Designing an antibody Fv against a nucleoside diphosphate kinase regulator

The target was the nucleoside diphosphate kinase regulator from Burkholderiales: MNFSSSSSSSTLAAAPQPVRERTLTQLDHARLSRLLDSQDDPGEVLSEMLDMSEVVDPREIAADIVTMNSRVLLADAGGARPQELTLCYPEQAQASQGKVSVLSPVGASLLGAQVGRTVQWTPPGGAARQALVQALLYQPEAAGDFLR

The starting Fv, numbered sequentially along each chain, was: VH: EVQLQESGPSLVKPSQTLSLTCSVTGDFESSRKWSWIRKFPGNKLEYMGYISRRGVERYHPSLKSRISITRDTSKNQYYLQLNSVTTEDTATYYCARTGLDYWGQGTSVTVSS VL: DIVLTQSPATLSVTPGDSVSLSCRASQSVIDFLHWYQQKSHESPRLLIKYATELASGIPSRFSGSGSGTDFTLSINSVETEDFGMYFCQQSFGRIRTFGGGTKLEIK

Every structure and outcome here reflects a computed view of the interface, not a laboratory measurement.

Trial 1 made heavy-chain Y50K, replacing a tyrosine that hydrogen-bonded to target Asp51. With this mutation, predicted binding went down, and the start remained the working design. Lys50 formed a salt bridge with Asp51, but light-chain Arg94 lost its packing against target His29 and its bonds to the target backbone at Leu50 and Asp51. Those losses may have outweighed the new charge pair.

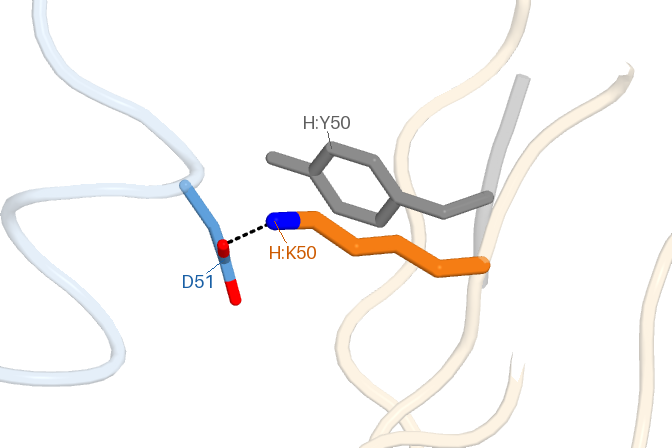
Heavy-chain Y50K beside target Asp51, with the old side chain gray, the new one orange and the target blue. Only one of the repeated predictions is pictured each time, with dashes for its possible hydrogen bonds; a bond that most other predictions lack is treated as absent in the text.

Trial 2 made light-chain F92Y in CDR-L3, where phenylalanine lay against Gln26, Leu27 and Ala30 on a target helix. This yielded a binder predicted to grip more firmly, and it became the working design. Tyr92 kept the packing and added a hydrogen bond from its own backbone to Gln26, suggesting that the loop sat more favorably.

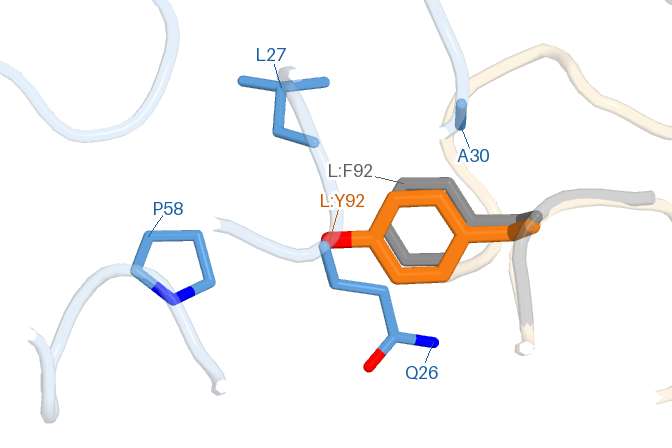
Light-chain F92Y with target Gln26, Leu27, Ala30 and Pro58.

Trial 3 combined heavy-chain R54N with light-chain F32L/S91G/Y92E. Arg54 had formed a salt bridge with target Glu44. On the light chain, Phe32 had covered target Ala30, Arg31 and Arg34, Ser91 had grazed Ala30, and Tyr92 had held its helical patch. Predicted affinity decreased sharply, and the variant was dropped. It could not be placed reliably on the target. Removing aromatic packing and a salt bridge together was a plausible cause.

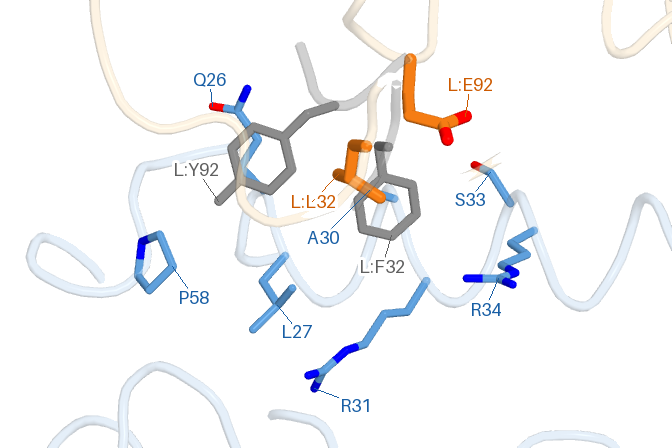
Light-chain Y92E/F32L laid onto the earlier pose, near target Gln26, Leu27, Ala30, Arg31 and Arg34.

Trial 4 made light-chain F32Q/Y92N, exchanging the same rings along the target helix for polar amides. In terms of predicted binding, this was a large step backward from the working design. No dependable pose emerged, even with heavy-chain Arg54 intact. Amides probably could not replace the broad, flat surfaces that rings offer a helix.

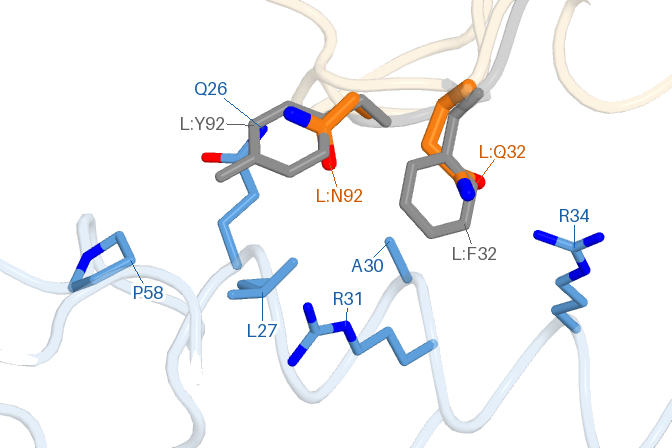
Light-chain Y92N/F32Q laid onto the earlier pose, near target Gln26, Leu27, Ala30, Arg31 and Arg34.

Trial 5 joined heavy-chain Y50W to light-chain F32P/S91Y/Y92H, altering a partner of target Asp51 and the residues gathered around target Ala30. The prediction was that this strongly disfavored complex formation, so it was discarded. The Fv adopted a different pose, with light-chain Pro32 and Tyr91 against target Glu44 and Glu48, light-chain His92 just reaching Glu44, and heavy-chain Trp50 brushing target Asp37. The original light-chain fit had presumably been disrupted.

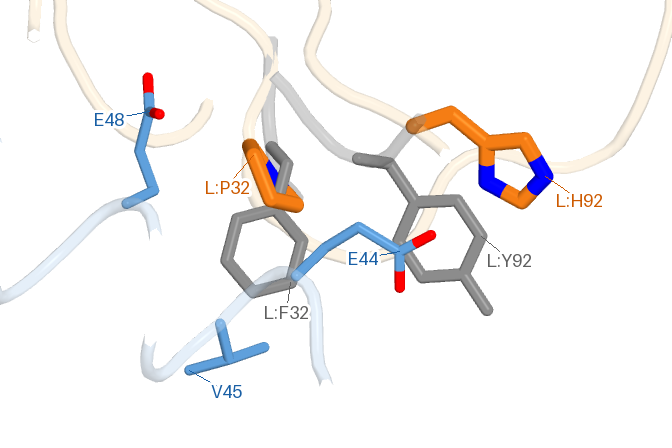
Light-chain F32P/Y92H, with the old binder laid onto the variant's pose, near target Glu44, Val45 and Glu48.

Trial 6 made light-chain Y92G alone, removing the ring that rested on target Gln26, Leu27 and Ala30. Against the working design, the variant was predicted to bind far more weakly, and tyrosine stayed. This one mutation was enough to leave the pose uncertain, probably through lost packing and perhaps a more flexible loop.

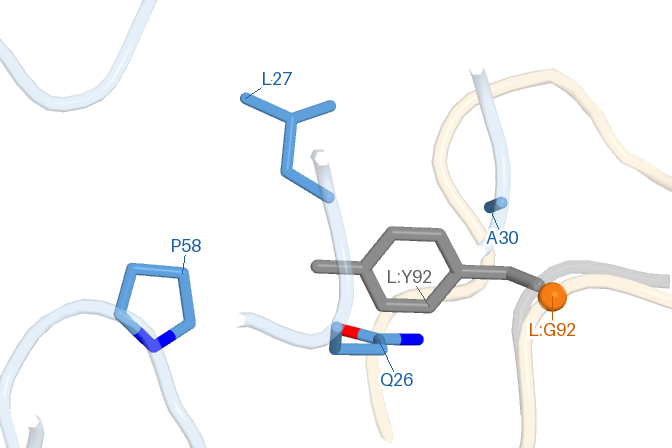
Light-chain Y92G with target Gln26, Leu27, Ala30 and Pro58.

Trial 7 made light-chain I30M/Y50F. Ile30 had touched target Leu27, and Tyr50 had leaned on target Arg34. With these mutations, predicted binding fell steeply, and neither was kept. There was no trustworthy pose to explain why such conservative changes cost so much, or which mattered more.

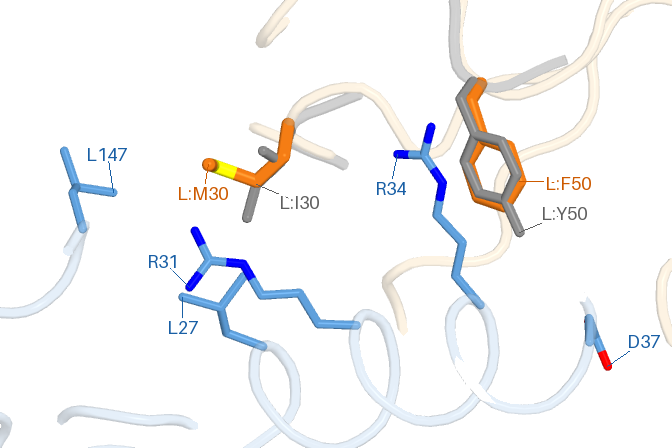
Light-chain I30M/Y50F with target Leu27, Arg31, Arg34, Asp37 and Leu147.

Trial 8 paired heavy-chain K33F with light-chain D31E. Both old residues had formed salt bridges, Lys33 with target Asp51 and Asp31 with target Arg34. The pair yielded a binder expected to grip more firmly and was carried forward. Glu31 kept its bridge, while Phe33 made no lasting contact. Heavy-chain Ser52 replaced heavy-chain Tyr50 in bonding to Asp51, and heavy-chain Arg32 gained packing on target Ser33 and a salt bridge with target Asp37. Heavy-chain Glu29 also no longer sat near the like charge of target Asp41. The benefit may therefore have been indirect.

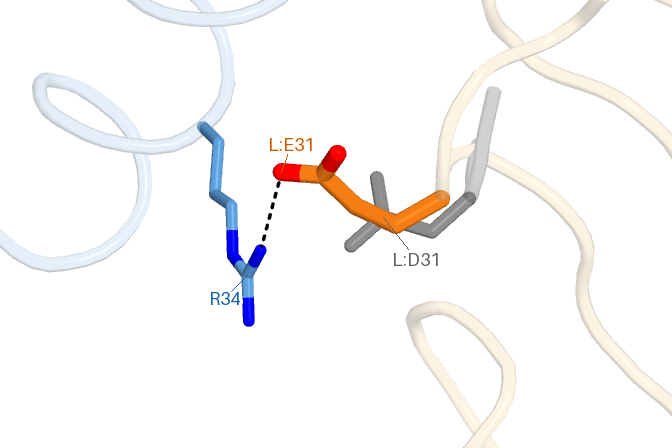
Light-chain D31E with target Arg34.

Trial 9 combined heavy-chain R58I with light-chain Y92I. Arg58 had bonded to the backbone of target Asp51, and Tyr92 had spanned target Gln26, Leu27 and Ala30. The variant's computed affinity decreased, and it was set aside. Ile58 found no stable partner, and Ile92 reached only Gln26. A branched side chain seemed to cover the helix less well than a ring, though either mutation could have contributed.

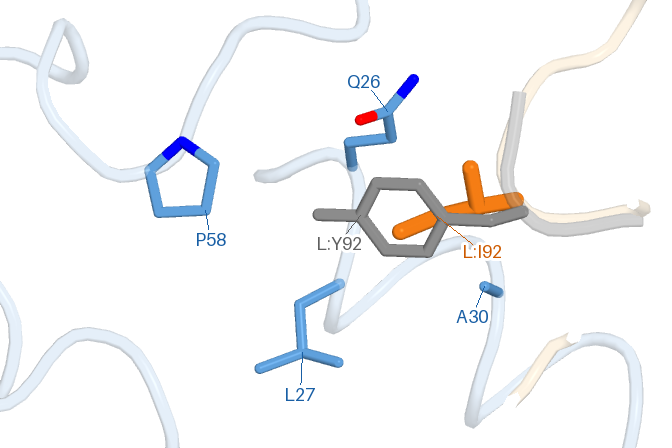
Light-chain Y92I with target Gln26, Leu27, Ala30 and Pro58.

Trial 10 made heavy-chain T98N/G99P in CDR-H3. Thr98 had only skimmed target Asp37, and Gly99 had made no consistent contact. In modelled binding, this was an improvement, and both mutations entered the working design. Asn98 hydrogen-bonded to Asp37, which Pro99 lightly touched. Hydrogen bonds also appeared from heavy-chain Arg32 to the backbone of target Ser33 and from light-chain Arg94 to target His29. These bonds may have helped, as may proline's stiffening of the loop.

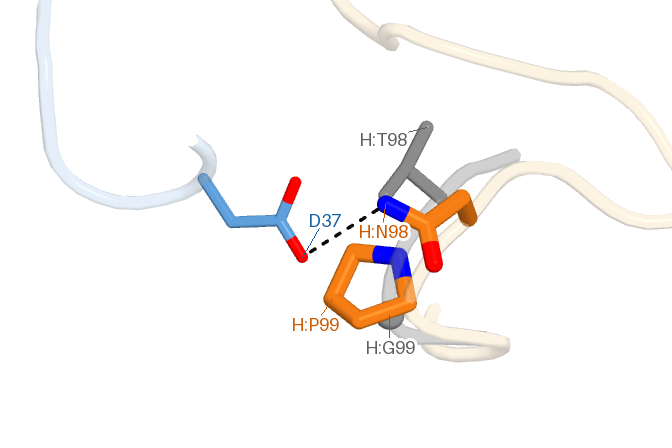
Heavy-chain T98N/G99P with target Asp37.

Trial 11 made heavy-chain S52R/R54L in CDR-H2. Ser52 had bonded to target Asp51, while Arg54 had bridged target Glu44 and Asp51 and lain along Ser47 and Glu48. The mutations were predicted to disfavor complex formation greatly and were not retained. Arg52 took up a salt bridge with Asp51, but Leu54 could only rest against Glu44, and heavy-chain Arg32 lost its hold on target Ser33 and Leu36. The relocated arginine apparently served this acidic helix less well.

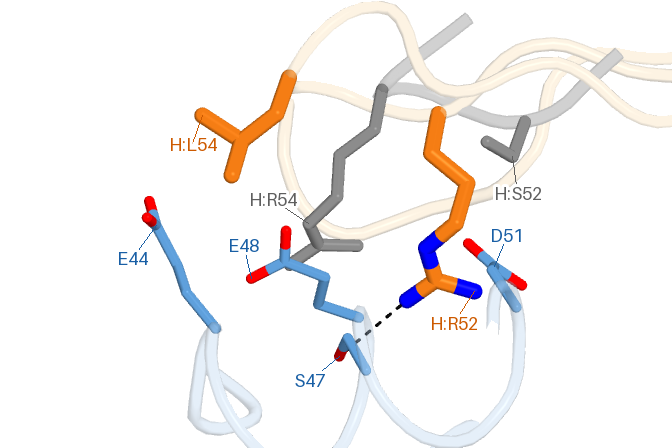
Heavy-chain S52R/R54L with target Glu44, Ser47, Glu48 and Asp51.

Trial 12 made light-chain S91W/R94Y. Ser91 had scarcely met target Ala30, whereas Arg94 had bonded to target His29 and the target backbone at Leu50 and Ser53. The variant was predicted to bind more weakly than the working design, which stood. Trp91 only brushed target Ala30 and Ser33, and Tyr94 just reached target Gln26. Aromatic bulk likely could not substitute for arginine's reach and hydrogen-bond donors.

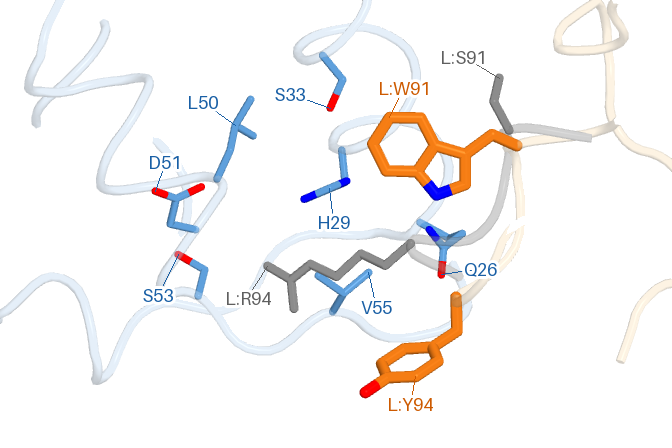
Light-chain S91W/R94Y with target Gln26, His29, Ser33, Leu50 and Ser53.

Trial 13 combined heavy-chain V56D with light-chain I30F/Y50I/S91K. Val56 had sat against target Asp51 and Met52, and Tyr50 against target Arg34. Ile30 had lightly touched target Leu27 and Leu147, as Ser91 had target Ala30. Predicted binding went far down, and the set was rejected. No reliable pose was available to show why, although placing aspartate beside Asp51 could have caused repulsion.

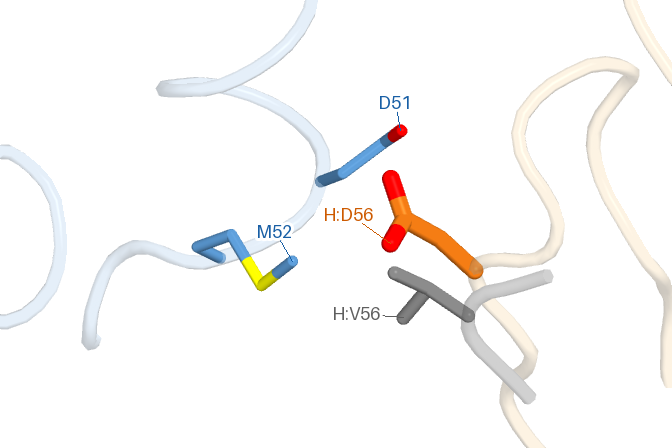
Heavy-chain V56D laid onto the earlier pose, near target Asp51 and Met52.

Trial 14 joined heavy-chain S30T/F33N/R58F to light-chain I30V. Ser30 and Phe33 had lacked steady contacts, Arg58 had bonded to the backbone of target Asp51, and Ile30 had grazed target Leu27 and Leu147. The result was a binder predicted to grip more firmly, and it was kept. Thr30 and Asn33 still had no regular partners, but Phe58 packed against Asp51, and Val30 settled onto both leucines. Heavy-chain Arg53 gained contact with target Pro42, while heavy-chain Arg32 traded target Ser33 and Leu36 for a bond to the backbone of Asp37. Closer packing may explain the gain, though no mutation was tested alone.

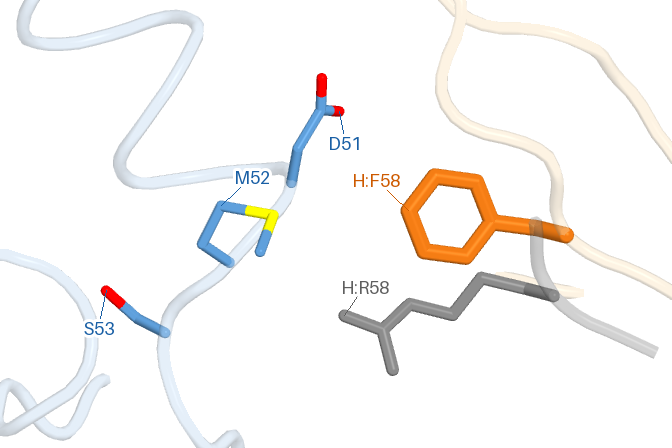
Heavy-chain R58F with target Asp51, Met52 and Ser53.

This design was the best overall, with a confidently modelled interface and far better predicted binding than the start. It carried heavy-chain S30T/K33N/R58F/T98N/G99P and light-chain I30V/D31E/F92Y: VH: EVQLQESGPSLVKPSQTLSLTCSVTGDFETSRNWSWIRKFPGNKLEYMGYISRRGVEFYHPSLKSRISITRDTSKNQYYLQLNSVTTEDTATYYCARNPLDYWGQGTSVTVSS VL: DIVLTQSPATLSVTPGDSVSLSCRASQSVVEFLHWYQQKSHESPRLLIKYATELASGIPSRFSGSGSGTDFTLSINSVETEDFGMYFCQQSYGRIRTFGGGTKLEIK

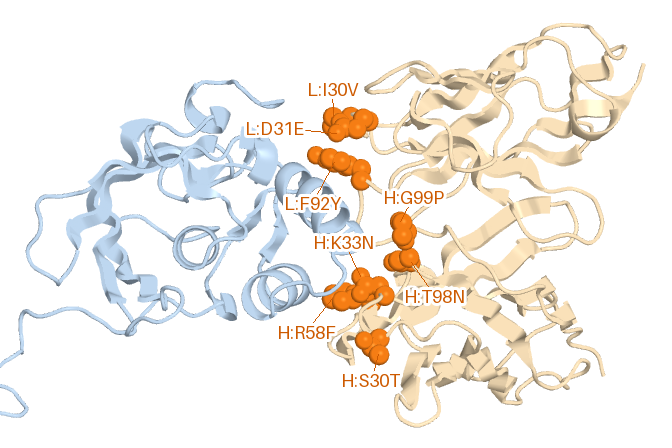
The final complex, with the target pale blue, the binder pale orange and side chains that differ from the start as orange spheres.

The predictions favored light-chain rings along the target helix from Gln26 to Arg34. The clearest case was position 92, where tyrosine beat phenylalanine and glycine fared far worse. Light-chain Phe32 and Tyr50 also appeared worth keeping, although they were changed only in combinations. Around them, the best light chain offered small, nonpolar Val30 to target Leu27 and Leu147, acidic Glu31 and Glu53 to target Arg34, and Arg94 to the target backbone.

On the heavy chain, the predictions favored positive charge and hydrogen-bond donors facing the target's acids: Arg54 for Glu44 and Asp51, Ser52 for Asp51, and Arg32 and Arg53 for Asp37. Heavy-chain Val56, Phe58 and Pro99 supplied packing, while the salt bridge from heavy-chain Lys33 was dispensable. They disfavored lysine at heavy-chain position 50, and variants that stripped the light-chain rings, replaced heavy-chain Arg54 or light-chain Arg94, or included an acid beside target Asp51.